Substitutions in a nanobody designed against an ArnR1-like protein

The target is an ArnR1-like winged helix-turn-helix domain-containing protein from Sulfolobaceae.

Target sequence: MALFNKRKRDKYDIYHDILKACKNNVGGINKTRLMYSANLTFEVANKYLPLLEKCGLIIRKDNLYFITNKGEEVLQKLTRFKEIKGEMKEIVEKLKEELPH

Starting nanobody, numbered sequentially along the chain: EVQLVESGGGQVETGGSLRLSCQASGSISSILALAWFRQRPGKEREFVATIDVSDGRTTYGSSVKGRFTISRDNAKSTVYLQMNSLKPEDTAVYYCYADLRTSESWGQGTQVTVSS

A model of the two together, with the target as the first chain:
Amino acid sequence: MALFNKRKRDKYDIYHDILKACKNNVGGINKTRLMYSANLTFEVANKYLPLLEKCGLIIRKDNLYFITNKGEEVLQKLTRFKEIKGEMKEIVEKLKEELPH
Amino acid sequence: EVQLVESGGGQVETGGSLRLSCQASGSISSILALAWFRQRPGKEREFVATIDVSDGRTTYGSSVKGRFTISRDNAKSTVYLQMNSLKPEDTAVYYCYADLRTSESWGQGTQVTVSS
Repeated sequence: MALFNKRKRDKYDIYHDILKACKNNVGGINKTRLMYSANLTFEVANKYLPLLEKCGLIIRKDNLYFITNKGEEVLQKLTRFKEIKGEMKEIVEKLKEELPH
Repeated sequence: EVQLVESGGGQVETGGSLRLSCQASGSISSILALAWFRQRPGKEREFVATIDVSDGRTTYGSSVKGRFTISRDNAKSTVYLQMNSLKPEDTAVYYCYADLRTSESWGQGTQVTVSS
């Protein structure tokens, strides 16, 4: 159910948006601009940024965030996952029009 | 260490304007960026606007772009948020935020209430 909620991002969407924001900013991105770019509240940023750092997907130096090579590989998988979720959503919408319930 | 003190909050009608101020003091040379966040009732703190100290570049959240303007007065160590065309959904506690090299600082917040 959470994967098909069009109004709410799941954790994989949040990971994707953070990693993408870092990739789009080669020289590093400060925390404020990262929160803007990935549409994060302060509380969400504090929850997820340390997790991504601990897993080696981003590094932090003097409040600038950088994507790592491992982070770029994971971003590619998250991007593909997001595409597949979109395709599934389209199929589900068509099935709802054609099937009972 | 940096202290931030907001002022200028209050009640206004829909379509009205307010100007928030934030006075910075302490080790202000360590500030990399100043920003405004807001916390709507029952919600987390969301980004409103930021200004970079080095080049003055500004960025706005999509819900306020075109209506709000962030600016600063370097001589007074003050950042402002001019809020025009206010809507009831702008009702929140507005916080001044400073991005420091290895830490961050928050003000106590100032209440903005926009009535229908």

All structures and binding effects described here are computed estimates that await experimental confirmation.

The first variant carries Leu100→Thr/Ser103→Asp in the nanobody's CDR3, where both original residues form backbone hydrogen bonds with target Asn63. Predicted affinity following these substitutions turns out higher. Both bonds persist, while binder Arg101 loses its packing and salt bridge with target Asp62, so the contacts do not explain the gain. This variant becomes the parent sequence, the best design so far and the basis for further substitutions.

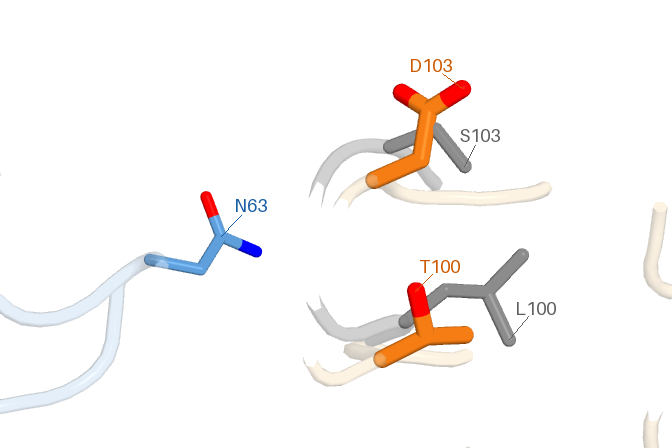
Leu100→Thr/Ser103→Asp beside target Asn63, with old side chains in gray, new ones in orange and target residues in blue. Throughout, dashed lines are the polar contacts of just the one model drawn; only those that persist from model to model count as bonds in the text.

Ser29→Ala changes a CDR1 residue with no persistent target contact. The variant roughly matches the parent sequence in predicted binding and is not retained. Alanine also stays clear of the target, suggesting that the hydroxyl here matters little.

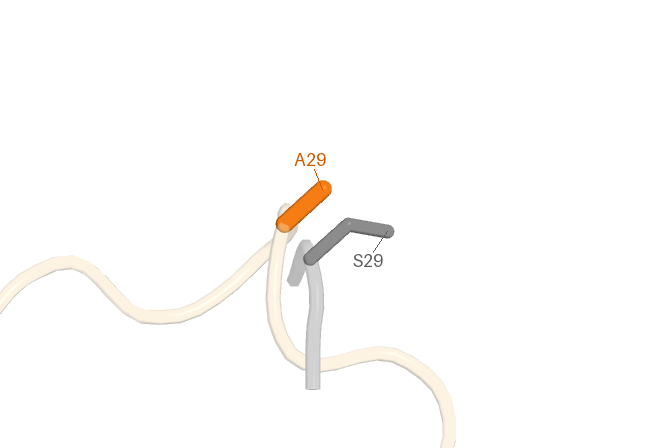
Ser29→Ala, with no target residue near enough to show.

Arg57→Ile/Asp103→Ser replaces a CDR2 arginine lying against the like-charged target Arg33 and reverts a residue whose backbone bonds to target Asn63. Modelled affinity appears far lower than that of the parent sequence. Ile57 loses touch with the target, whereas Ser103 keeps the backbone bond. Lost arginine packing may outweigh any relief of repulsion, but the reversion could also contribute.

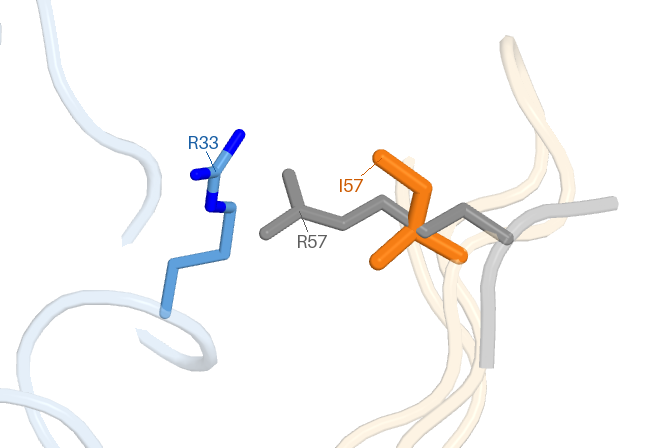
Arg57→Ile near target Arg33.

Asp52→Tyr/Thr59→Ile alters two CDR2 residues: Asp52 forms a salt bridge with target Arg33, and Thr59 hydrogen-bonds to that arginine and rests against target Tyr36. Predicted affinity turns out far lower. The variant cannot be placed reliably on the target, plausibly because the arginine loses two polar partners at once.

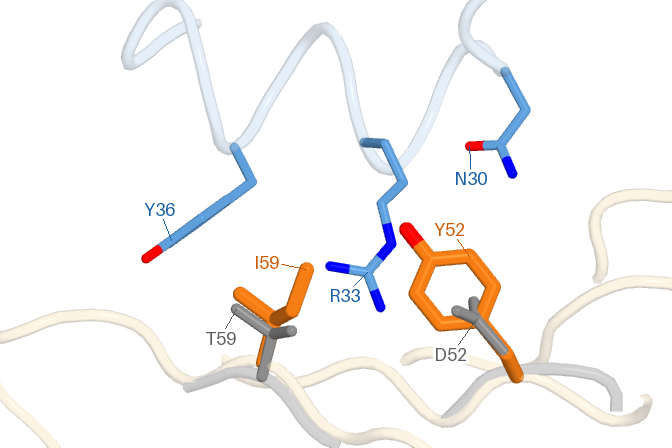
Asp52→Tyr/Thr59→Ile overlaid on the parent pose, with target Asn30, Arg33 and Tyr36.

Ser30→Asn/Glu104→Asn changes a CDR1 serine without stable contacts and a CDR3 glutamate that forms a salt bridge with target Lys31 and touches target Phe42. The pair is predicted to outperform the parent sequence and is carried forward. Binder Asn30 makes no lasting contact, and Asn104 only grazes target Lys31, Arg60 and Asn63. Binder Phe37 gains contact with target Thr32, while binder Asp99 loses a hydrogen bond to the backbone of target Lys31. The salt bridge seems dispensable, although neither substitution can be credited alone.

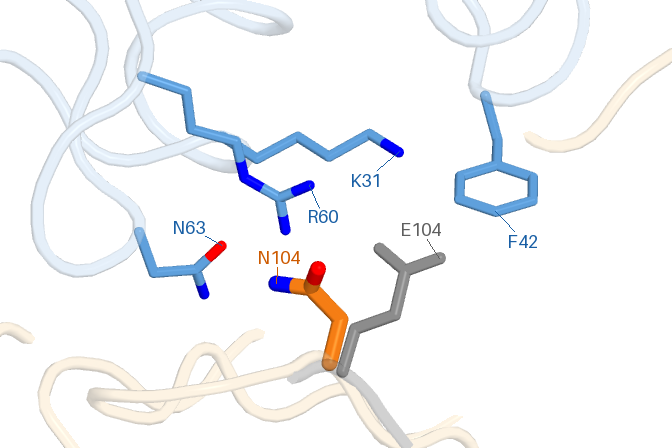
Glu104→Asn with target Lys31, Phe42, Arg60 and Asn63.

Val53→Phe enlarges a CDR2 residue that has no steady partner on the target. Computed affinity appears higher, and this variant becomes the parent sequence. Phe53 likewise lacks a partner, but binder Tyr97 now meets target Phe42, and binder Asp99 packs against target Thr32 and regains its bond to target Lys31. Binder Asp103 loses its bond to target Asn63. The benefit is probably indirect, perhaps through the seating of CDR3.

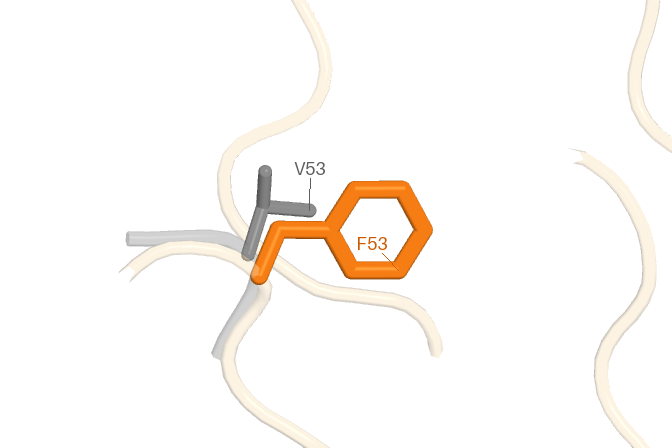
Val53→Phe, with no target residue within drawing distance.

Arg57→Tyr/Asp99→Leu replaces the arginine near target Arg33 and a CDR3 aspartate. Asp99 touches target Asn30 and Thr32 and hydrogen-bonds to the target's Lys31 and Thr32 backbone and Thr32 side chain. Predicted affinity turns out far lower, and no dependable binding pose emerges. A leucine side chain cannot accept those bonds, a plausible cause that is inseparable here from the change at position 57.

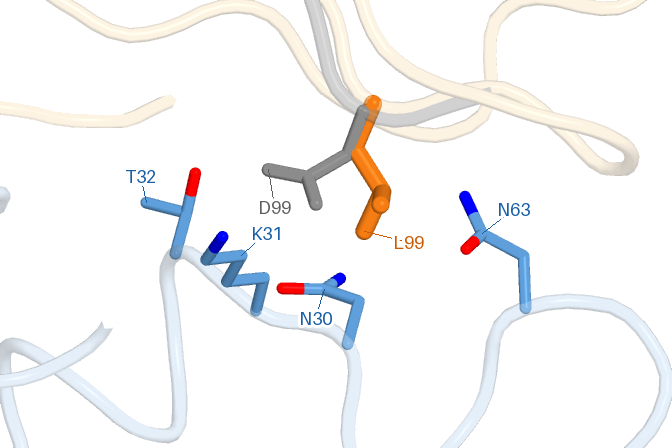
Asp99→Leu overlaid on the parent pose, with target Asn30, Lys31, Thr32 and Asn63.

Leu32→Gly/Tyr97→Phe affects a CDR1 leucine that brushes target Leu64 and a CDR3 tyrosine lying against target Met35 and Phe42. In the predictions, this pair greatly underperforms the parent sequence. Gly32 makes no stable contact, while Phe97 keeps both partners. Binder Asn104 shifts a hydrogen bond from target Asn63 to Lys31, and binder Phe37 leaves target Thr32. Glycine may loosen CDR1, or the tyrosine hydroxyl may matter.

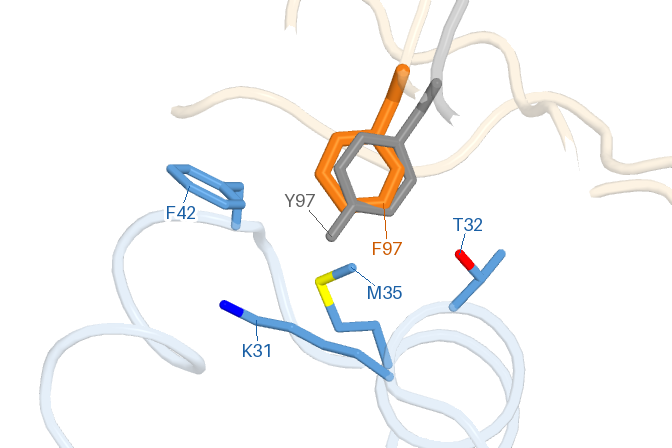
Tyr97→Phe with target Lys31, Thr32, Met35 and Phe42.

Tyr97→Asp/Thr102→Ser changes the same tyrosine and a CDR3 threonine that forms a backbone hydrogen bond with target Asn63. Modelled affinity appears far below that of the parent sequence. The bound arrangement is uncertain, but a small, charged aspartate is probably a poor match for the nonpolar target Met35 and Phe42.

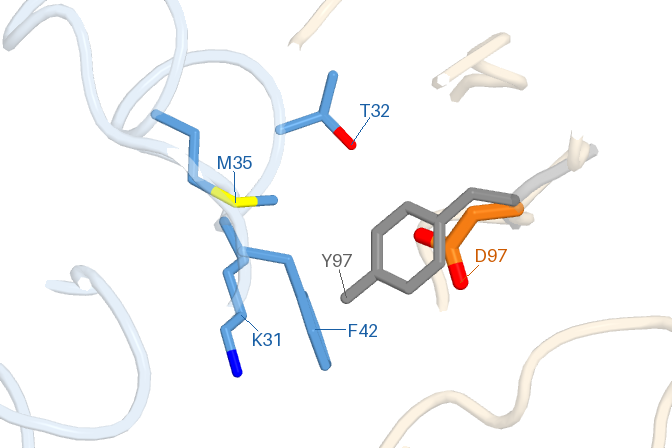
Tyr97→Asp overlaid on the parent pose, with target Lys31, Thr32, Met35 and Phe42.

Arg57→Glu reverses the binder's positive charge beside target Arg33. Predicted affinity following this substitution turns out far lower. Glu57 scarcely reaches the arginine and forms no salt bridge. Binder Thr59 moves its hydrogen bond from target Arg33 to Tyr36, binder Thr50 also meets that tyrosine, and binder Phe37 leaves target Thr32. Arg57 may therefore help organize this region in a way that simple charge pairing misses.

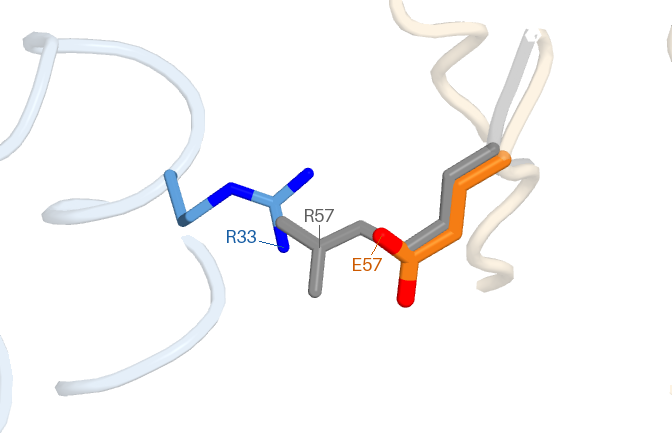
Arg57→Glu near target Arg33.

Tyr97→Thr/Asp99→Tyr replaces the ring on target Met35 and Phe42 and the carboxylate bonded to target Lys31 and Thr32. The pair is computed to underperform the parent sequence by a wide margin and yields no reliable pose. Threonine probably covers too little nonpolar surface, and tyrosine may be too bulky for the aspartate's site.

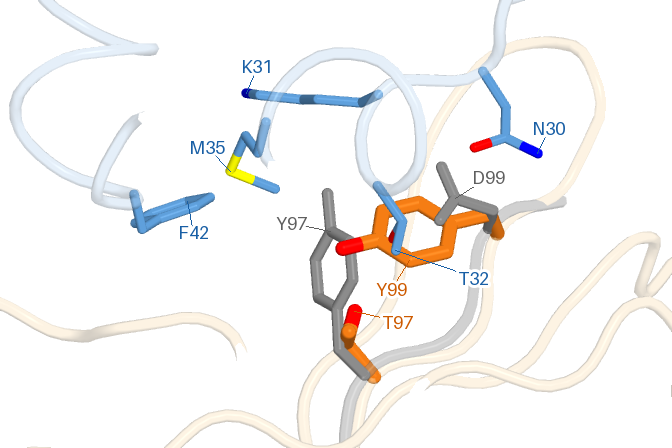
Tyr97→Thr/Asp99→Tyr overlaid on the parent pose, with target Lys31, Thr32, Met35 and Phe42.

Asp99→Gly/Arg101→Ile removes that same carboxylate and a CDR3 arginine that skims target Asp62 and Asn63. Expected affinity appears far lower than that of the parent sequence, and the complex is poorly defined. Given how little Arg101 touches, loss of the Asp99 hydrogen bonds is the likelier cause, though it is not isolated.

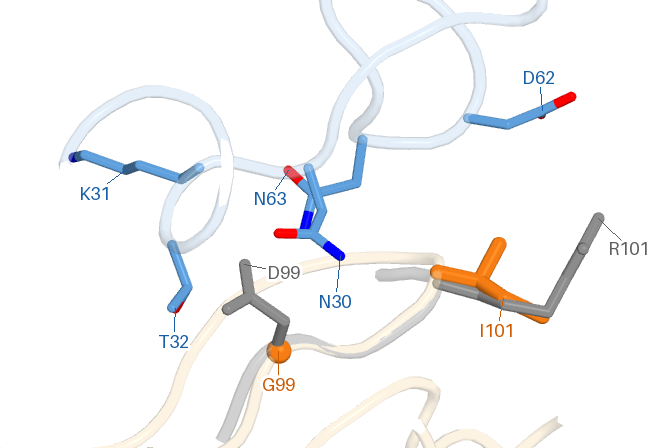
Asp99→Gly/Arg101→Ile overlaid on the parent pose, with target Asn30, Lys31, Thr32, Asp62 and Asn63.

Arg57→Lys/Thr100→Asp exchanges the cation near target Arg33 and a threonine whose backbone bonds to target Asn63. Predicted affinity turns out far lower. Both interactions remain, but binder Phe37 leaves target Thr32, binder Asp99 packs against target Lys31, and binder Asp103 bonds to target Asn63 as binder Asn104 lets go. Positive charge alone may not suffice at position 57, or another acid beside Asp99 may disturb CDR3.

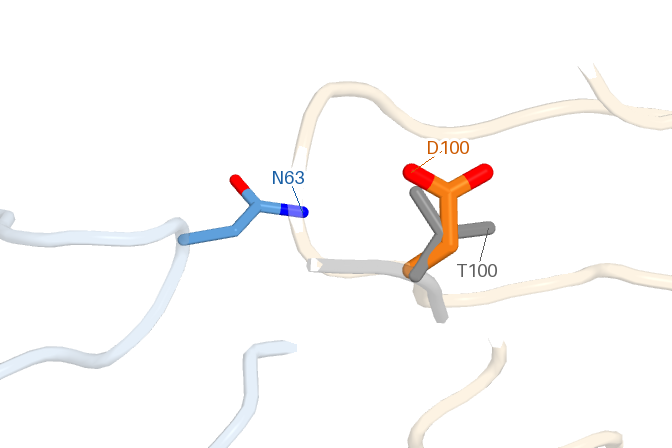
Thr100→Asp beside target Asn63.

Leu32→Val/Thr59→Met changes the leucine brushing target Leu64 and the threonine engaging target Arg33 and Tyr36. The pair approximately matches the parent sequence in modelled binding and is not adopted. Val32 grazes target Asn30, and Met59 lies against both of the threonine's partners. This packing may offset the lost hydrogen bond to the arginine, even though binder Phe37 and Asp99 also give up contacts.

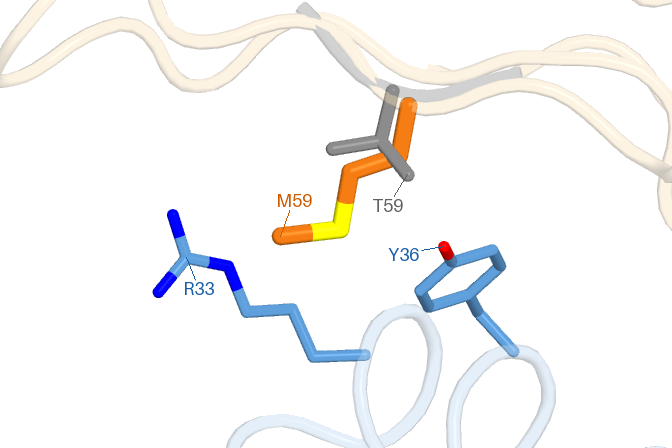
Thr59→Met with target Arg33 and Tyr36.

Thr100→Tyr puts an aromatic ring on a residue that holds target Asn63 through a backbone bond. Computed affinity appears lower than that of the parent sequence. The bond survives and binder Arg57 and Asp103 gain contacts, but binder Phe37 and Asp99 stop packing against target Thr32, and binder Asn104 releases target Asn63. The larger side chain may shift CDR3.

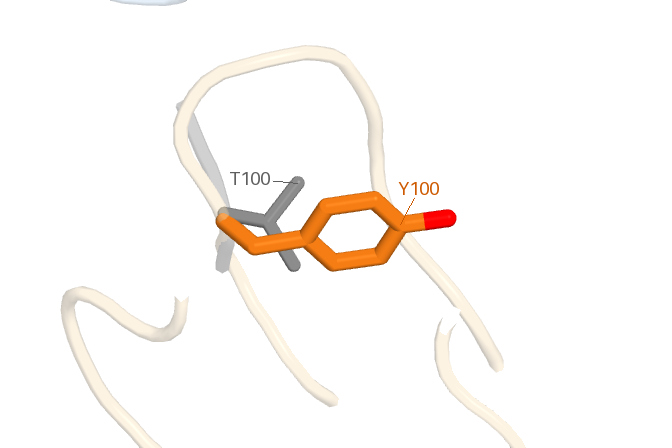
Thr100→Tyr, with no target residue close enough to draw.

Thr102→Ser removes a methyl group from another residue with a backbone bond to target Asn63. Predicted affinity turns out essentially unchanged, and the parent sequence stands. Serine keeps the bond, and its neutrality points to Tyr97→Asp as the source of the large loss when the two were combined.

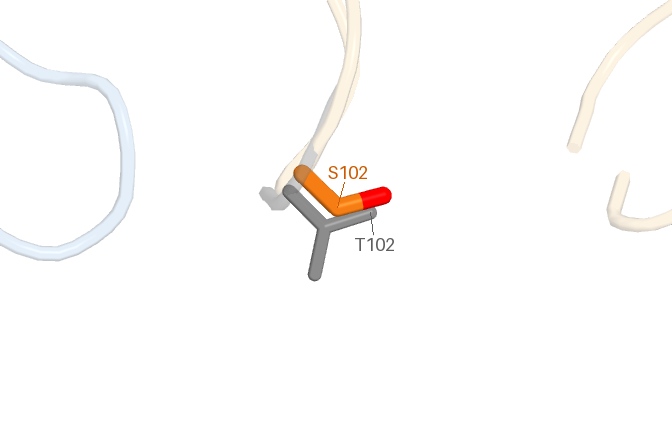
Thr102→Ser, with no target residue near enough to appear.

The best design overall carries Ser30→Asn/Val53→Phe/Leu100→Thr/Ser103→Asp/Glu104→Asn. It is predicted to bind far better than the starting nanobody, with a confidently modelled interface.

Final sequence: EVQLVESGGGQVETGGSLRLSCQASGSISNILALAWFRQRPGKEREFVATIDFSDGRTTYGSSVKGRFTISRDNAKSTVYLQMNSLKPEDTAVYYCYADTRTDNSWGQGTQVTVSS

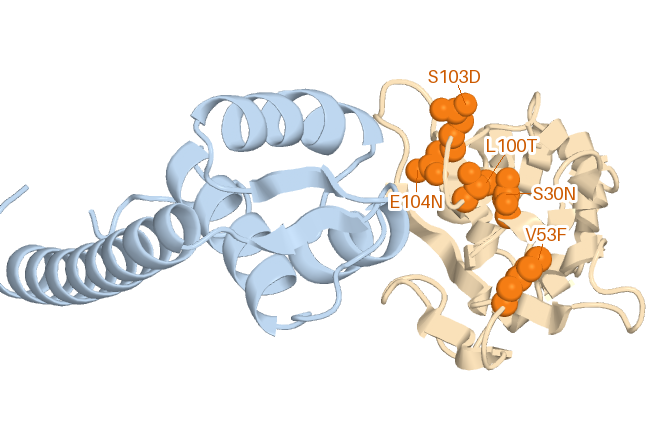
The final complex, with the target in pale blue, the binder in pale orange and side chains differing from the start as orange spheres.

The predictions favor aromatic side chains over the target's helices: binder Phe37 and Phe47 cover target Thr32, Met35 and Tyr36, while binder Tyr97 and Trp106 meet target Phe42. Framework Glu44 and Arg45 add polar bonds along target Thr41 to Glu43, although no framework position was varied. The favored polar anchors are short acids, with binder Asp99 at target Lys31 and Thr32 and binder Asp52 at target Arg33, each tested only in paired substitutions.

Binder position 57 favors arginine despite the nearby like charge, and position 59 appears to accept threonine or methionine. Positions 100 and 102 hold target Asn63 through backbone bonds and suit small, neutral polar residues, assisted by binder Asn104. Phenylalanine is preferred at position 53 without directly engaging the target. The predictions argue against reversing the charge at 57, shrinking Tyr97, replacing Asp99 or adding bulk at 100, and less certainly against glycine at 32.